Designing a minibinder against a CdiA-CT RNase A domain

A tyrosine, with its broad ring and polar hydroxyl, stands out among the strand residues of this site on a bacterial CdiA-CT RNase A domain-containing protein from Hyphomicrobiales. All structures and outcomes here reflect a computer model's reading of the interface, and none comes from an experiment.

Target: MEAANDFTNQILQKNAPSVDAVASGSQDESWLAERFGYVTGKEAYRTGPDEPVIVRPTYAAGILIRHDPRSPRGYTVYTAYPVNERSK

Starting binder, 66 residues: RVYRRRSWRASASYEETEEDGVIFFKFTRRSPRGTTREMYVIAPGDFTREERERVVDLVFDEFAAQ

The two are predicted to dock like this:
């Protein structure tokens, strides 16, 4: 069964020009993000001081890729996680 | 930091890290058939220890029961 971060492969697939630029070394790194029609993970937040913690699903995700000449594909995924669109 | 919590239904663990003002929880469990399930939760980096423990409490039992 696949891991919970299937969104990583979909983000790479949807952003081929940026991935190619990082793979070739034309760009040192890139942050890539997409919205999805499925749950990518969860986020926790508080609604105010002394309010309870809330956990809800997320429907977007982002990855950071970096040029890596040691990698066969020329880049690595440095980090990948679910987000809301303005969380960071 | 890696933390482990056991339930009567399944053995599950979580890992807590912080980077760039965001706390990442990675929950991991093995199903009875041996497959690995993972789930990620993010939280603001200013969450206190008590708030971080609350995130685990809210998520862990549901995740472990799947």
């Amino acid at each position: 069964m696949e891991a919970a971060n299937d969104f990583t492969n979909q983000i790479l697939q949807k952003n081929a020009p940026s991935v190619d630029a990082v793979a070739s070394g034309s760009q040192d790194e890139s942050w890539l993000a997409e919205r999805f029609g499925y749950v990518t993970g969860k986020e926790a937040y508080r609604t105010g001081p002394d309010e309870p913690v809330i956990v809800r699903p997320t429907y977007a995700a982002g990855i950071l890729i970096r040029h890596d000449p040691r990698s066969p594909r020329g880049y690595t995924v440095y980090t990948a996680y679910p987000v809301n669109e303005r969380s960071k | 930091r890696v933390y482990r919590r056991r339930s009567w239904r399944a053995s599950a663990s979580y890992e807590e890290t912080e980077e760039d003002g965001v706390i990442f929880f990675k929950f991991t469990r093995r199903s009875p058939r041996g497959t690995t399930r993972e789930m990620y939760v993010i939280a603001p980096g200013d969450f206190t220890r008590e708030e971080r423990e609350r995130v685990v409490d809210l998520v862990f039992d549901e995740f472990a029961a799947q």

In the starting model, the binder's third strand pairs with the target's backbone at K42 and A44, while a loop and helix lie against target R46, V53 and V55. Each step makes several swaps in the template, the best binder so far.

1. What comes of E19R/K26R/Y40L/R54S? The variant ranks higher and becomes the template. On the binder's first strand, R19 hydrogen-bonds to the backbone of target Y78, which glutamate only grazed. L40 keeps the strand pairing and adds target Y81 to its P82 contact. S54 still meets target V53, and position 26 stays out of contact. Either new contact could explain the gain.

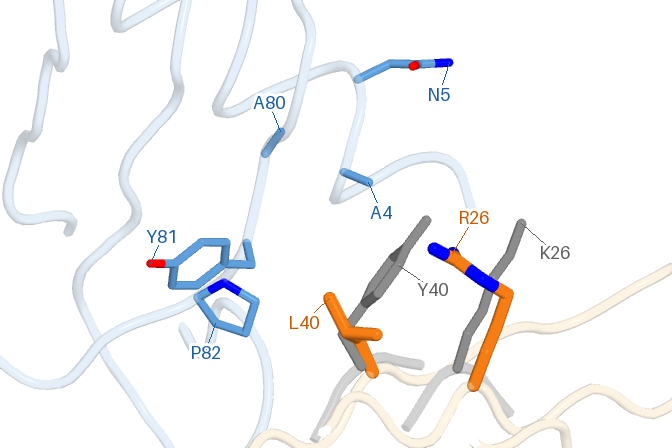
Y40L and K26R with target Y81 and P82; old side chains are gray, new ones orange and target residues blue. Here and below, any dashes link polar atoms that lie close in one sampled model; some don't hold up in repeat predictions, and the text doesn't count them.

2. How does R19H/I42R/F47D/V59I fare? It scores far below the template, with no reliable binding position. Binder I42 sat against target E43, Y81 and P82, and loop residue F47 covered target A44, Y45, R46 and V53. Putting charges at both greasy positions is a plausible cause.

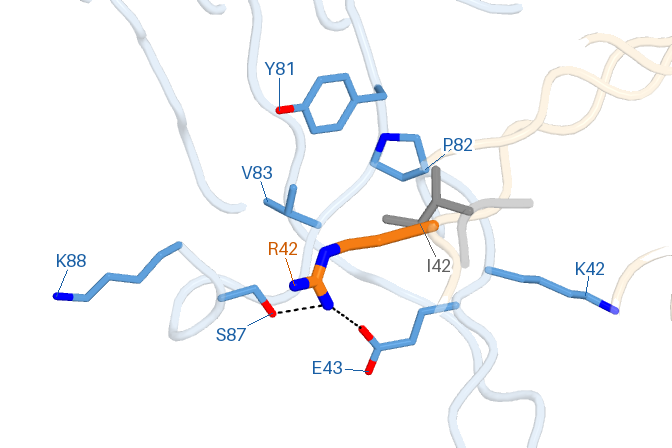
I42R with target K42, E43, Y81 and P82.

3. What does R19E/L40F/A64F do? It is expected to hurt. Glutamate at 19 gives up the hydrogen bond to target Y78, and F40, like the original tyrosine, meets target P82 but misses Y81. Position 64 makes no lasting contact. The predicted loss may come from undoing both contacts gained in step 1.

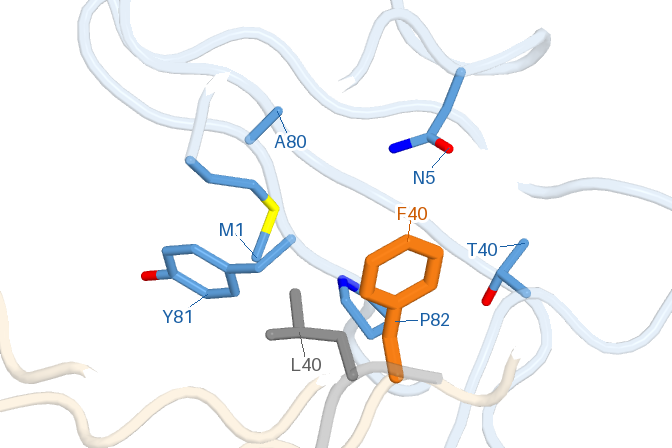
L40F with target Y81 and P82.

4. Does E38D/M39V/F47M change the ranking? It is predicted to be neutral, so the template stays. M47 retains target A44, Y45 and V53 but not R46, suggesting that a flexible hydrophobic chain can replace the ring. V39 still rests on target K42, and D38 drops a marginal contact.

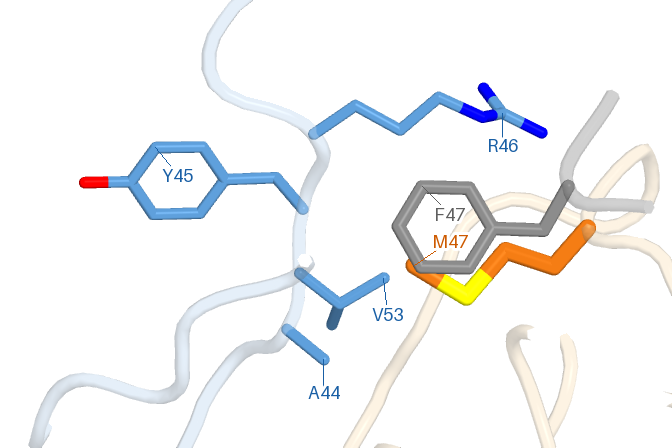
F47M with target A44, Y45, R46 and V53.

5. Where does F24R/F47L/L58A land? It ranks lower. On the second strand, R24 trades packing on target Y81 for a hydrogen bond to T79. L47 only brushes target R46 and V53, and A58, in the helix, hardly reaches target V55. One polar bond probably cannot repay so much lost packing.

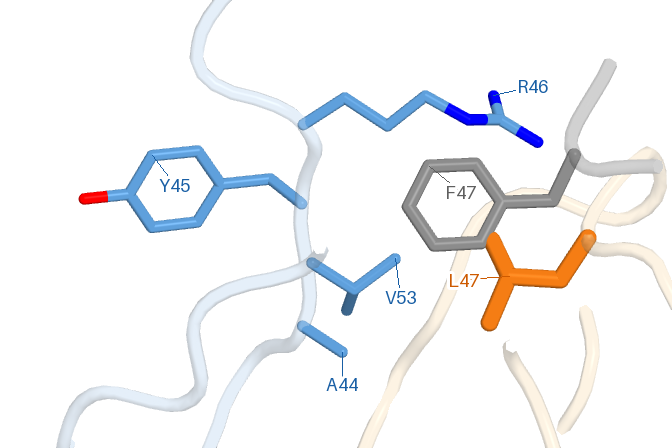
F47L with target A44, Y45, R46 and V53.

6. What about R19F/F24I/P44I? It scores level with the template and is set aside. F19 exchanges the hydrogen bond for packing on target L64, Y78 and T79, apparently a fair trade. I24 holds target Y81 without a ring, and I44 remains peripheral. Binder D46 loses its salt bridge to target R46.

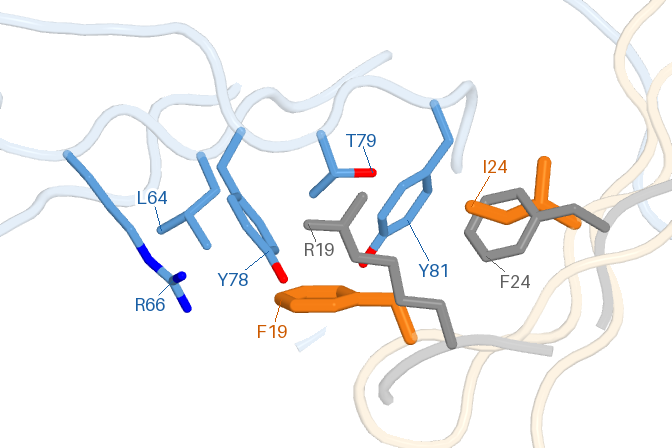
R19F and F24I with target L64, Y78, T79 and Y81.

7. What follows from D46N/F47Q/E51Q/S54T? The variant is expected to be a much weaker binder, and the model cannot place it confidently. The swaps remove both acids that paired with target R46 and turn the neighbouring F47 polar. Either change could undermine this patch.

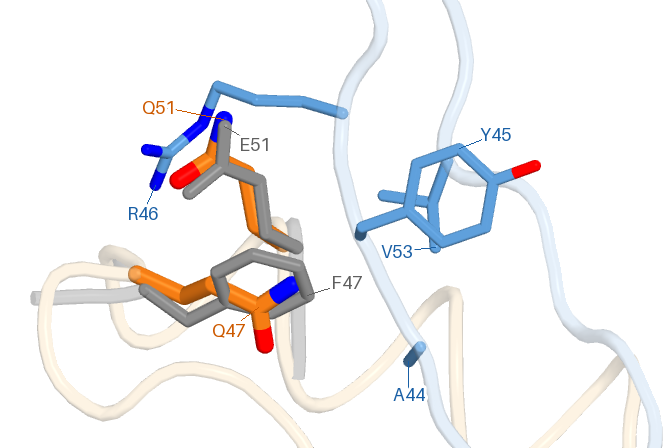
F47Q and E51Q laid onto the template's pose, with target R46 and V53.

8. How does L40S/F47I/E51N/L58F compare? It ranks far lower, without a dependable pose. Serine is probably too small to replace L40 against target Y81 and P82. The other swaps all alter residues touching target V53, so the blame cannot be assigned.

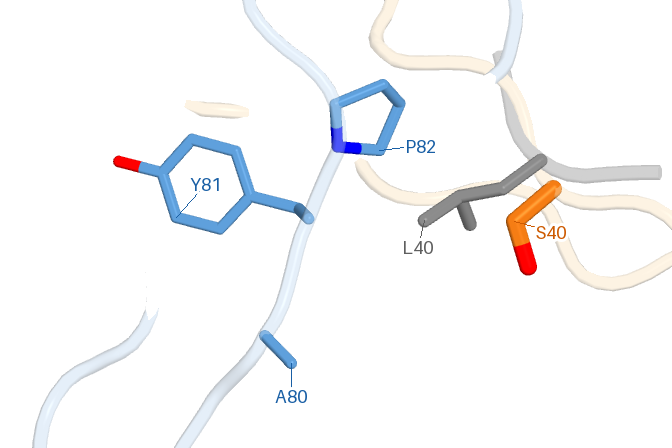
L40S laid onto the template's pose, with target Y81 and P82.

9. What is the effect of P44M/F47Y/V59I? It is predicted to be strongly deleterious, leaving the pose uncertain. Tyrosine adds only a hydroxyl to F47, which may fit poorly between target A44 and V53. Yet I59 also changes a contact with target V55, and M44 removes a proline's backbone constraint.

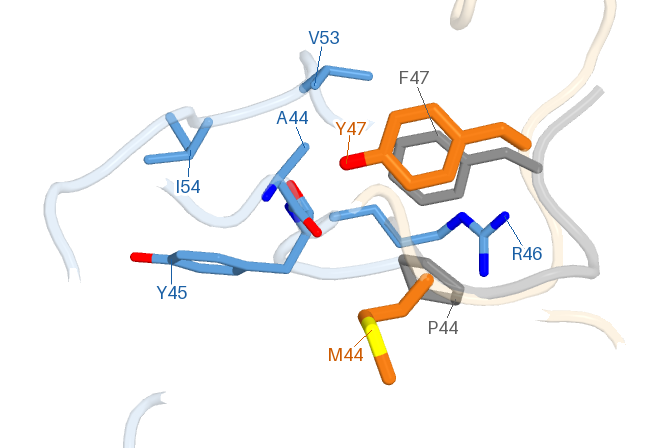
F47Y and P44M laid onto the template's pose, with target A44, Y45, R46 and V53.

10. Does I42T/A43L/F47H/E62L help or hurt? It is expected to hurt badly, and no convincing complex emerges. Two central hydrophobic residues, I42 and F47, become more polar, which likely weakens their packing. L62 also cannot form glutamate's salt bridge to target K42.

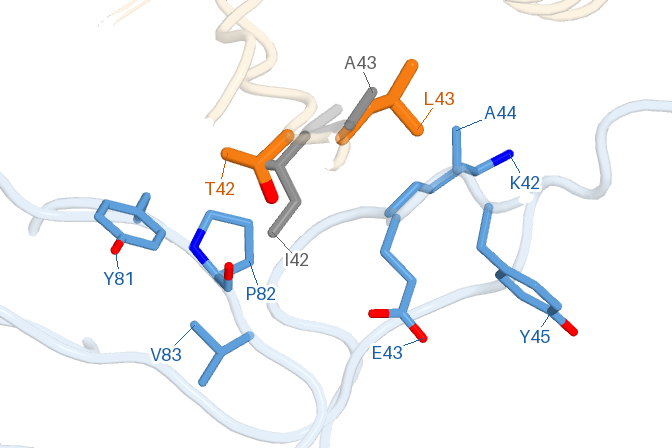
I42T and A43L laid onto the template's pose, with target A44, Y81 and P82.

11. Where does E38V/I42V/E62D rank? It ranks about even, and the template is unchanged. V42 preserves isoleucine's backbone bonds and its packing on target E43, Y81 and P82. Neither V38 nor D62 holds a steady contact, so the salt bridge to target K42 looks dispensable.

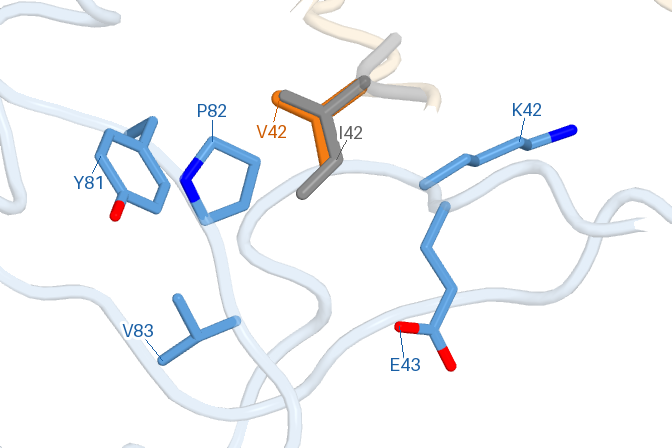
I42V with target K42, E43, Y81 and P82.

12. What happens with F24I/E51A/L58Q? It is predicted to be beneficial and becomes the template. Q58 keeps leucine's contact with target V55 and hydrogen-bonds to the backbone of V53. A51 surrenders its salt bridge to target R46, but binder E50 takes over. I24 stays on target Y81, joined by binder V22. The new hydrogen bond may contribute, though no variant isolates it.

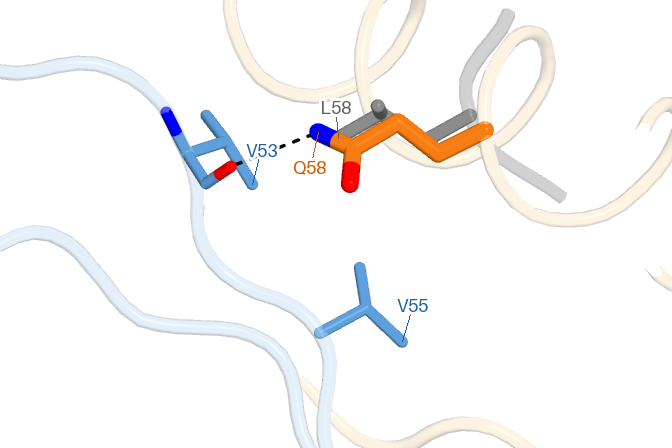
L58Q with target V53 and V55.

13. How does V22M/I24W/E62N turn out? It scores far below the template. M22 leaves target Y81, the bulkier W24 lies on A80 and Y81, and N62 loses the salt bridge to target K42. Tryptophan may crowd its neighbour, but these modest contact changes do not explain so large a drop.

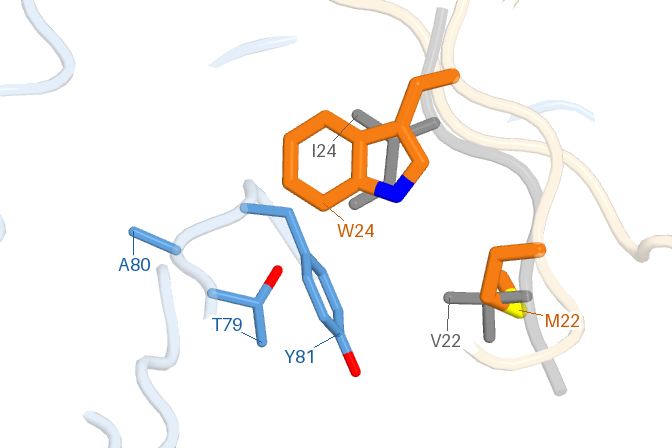
I24W and V22M with target T79, A80 and Y81.

14. Does R19Y/D20E/V22N/L40M make a difference? It is predicted to be neutral and is not kept. Y19 packs on target L64, Y78 and T79, as phenylalanine did. M40 meets target A4, Y81 and P82, whereas the template's leucine meets A4, F7 and P82. N22 only skims target Y81, and E20 loses faint contacts.

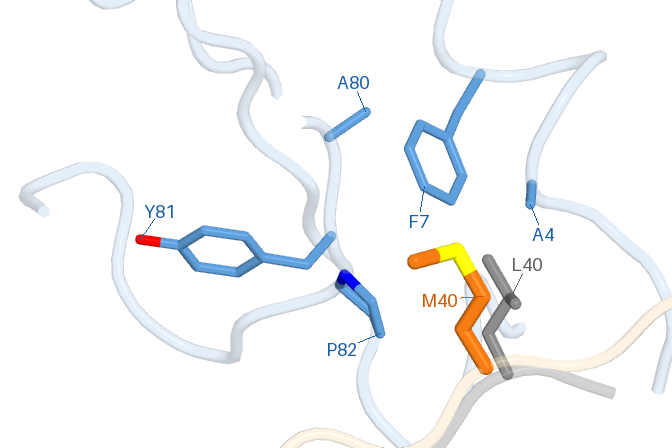
L40M with target A4, F7, Y81 and P82.

15. What does V22R/I42A/E62A bring? The variant is expected to be a stronger binder and is the new template. R22 both lies against target Y81 and hydrogen-bonds to it, where valine only packed. A42 keeps the backbone bonds and touches target Y81 and P82, while A62 abandons the salt bridge. Arginine's dual contact is a plausible source of the gain, though the swaps are not separated.

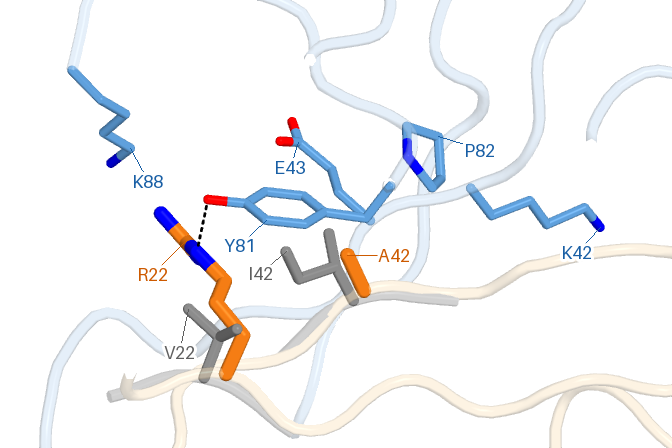
I42A and V22R with target K42, E43, Y81 and P82.

16. What is the outcome of V41Y/A42Y/E50W/S54V? It ranks much lower, and its placement is unresolved. Two large rings enter the strand that pairs with target K42 and A44, possibly forcing the backbones apart. W50 also removes a salt bridge to target R46.

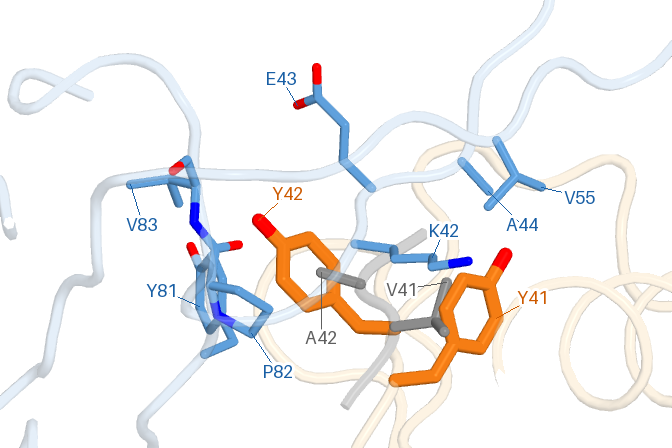
A42Y and V41Y laid onto the template's pose, with target K42, E43, A44 and Y81.

17. How does L40V/F47Y/A51Y score? It falls far below the template, with no trustworthy pose. Valine may be too short to span target A4, F7 and P82, and two tyrosines may crowd target R46 and V53. F47Y again accompanies a large drop, though never alone.

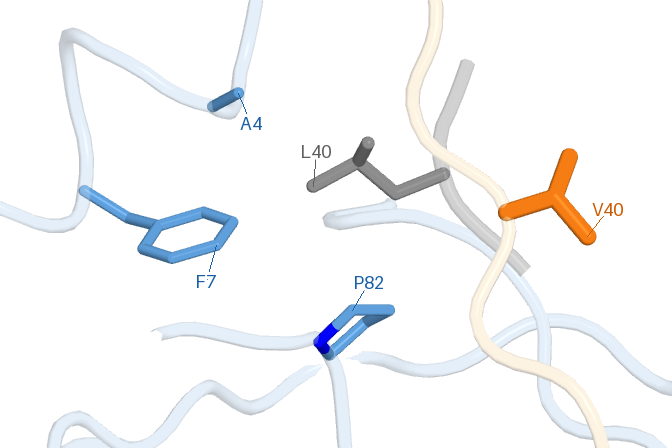
L40V laid onto the template's pose, with target A4, F7 and P82.

18. What results from E38I/M39E/L40F/A51E? It is predicted to be highly deleterious, and the model settles on no clear arrangement. E39 might pair with target K42, but it replaces methionine's packing and adds charge near target E43. F40 brings back a ring, as in the lower-ranked step 3. The cause remains uncertain.

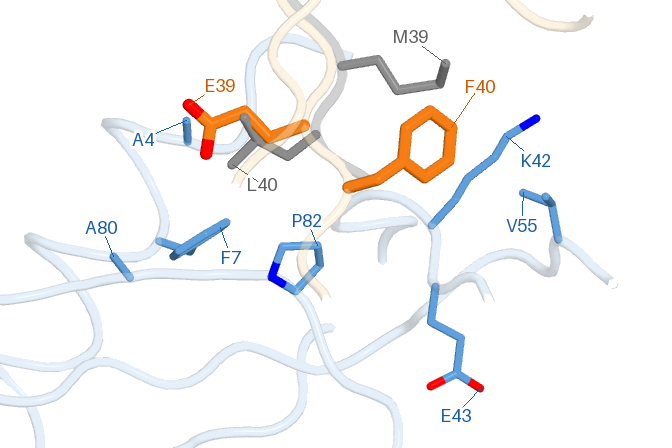
L40F and M39E laid onto the template's pose, with target F7, K42, E43 and P82.

19. What does R22E/E38K/P44S do? It scores far below the template, and the binder shifts. E22 leaves target Y81 for N84, and binder R19 loses target Y78 and T79. S44 gains a backbone bond to target A44, while K38 makes no lasting contact. The new bonds apparently do not make up for the lost anchors.

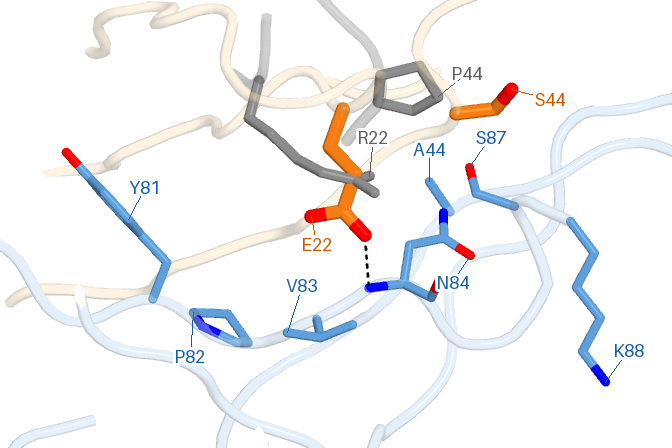
R22E and P44S with target A44, Y81 and N84.

The best design comes from step 15 and carries the swaps of steps 1, 12 and 15. It ranks far higher than the start, with a confidently predicted interface.

Final binder: RVYRRRSWRASASYEETERDGRIIFRFTRRSPRGTTREMLVAAPGDFTREARESVVDQVFDAFAAQ

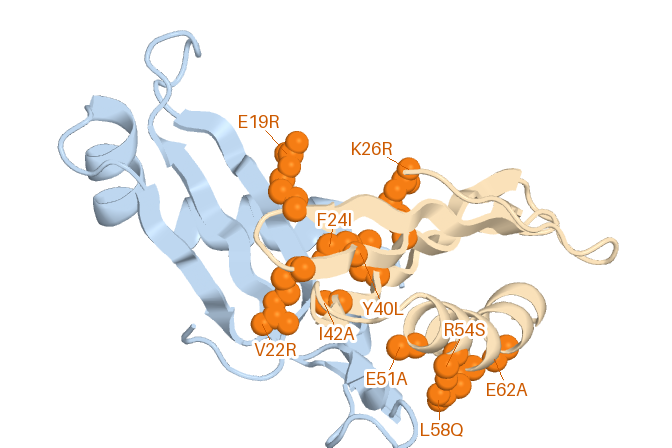
The final complex, with the target pale blue, the binder pale orange and side chains changed from the start as orange spheres.

What does this target want? The predictions favor a binder strand paired with target K42 and A44 through positions 40 and 42. Position 40 suits leucine or methionine, and 42 a small or medium nonpolar side chain. Around target Y81 they favor arginine at 22 and isoleucine or phenylalanine at 24, with arginine, phenylalanine or tyrosine at 19 reaching target Y78.

Across the site, the predictions favor phenylalanine at 47, with methionine tolerated, an acid near target R46, and glutamine at 58 bonding to the backbone of target V53. The salt bridge from 62 appears optional. They disfavor variants with polar residues at 42 or 47, rings or short side chains at 40, tryptophan at 24, or glutamate at 19 or 22, although each of these is seen only alongside other swaps.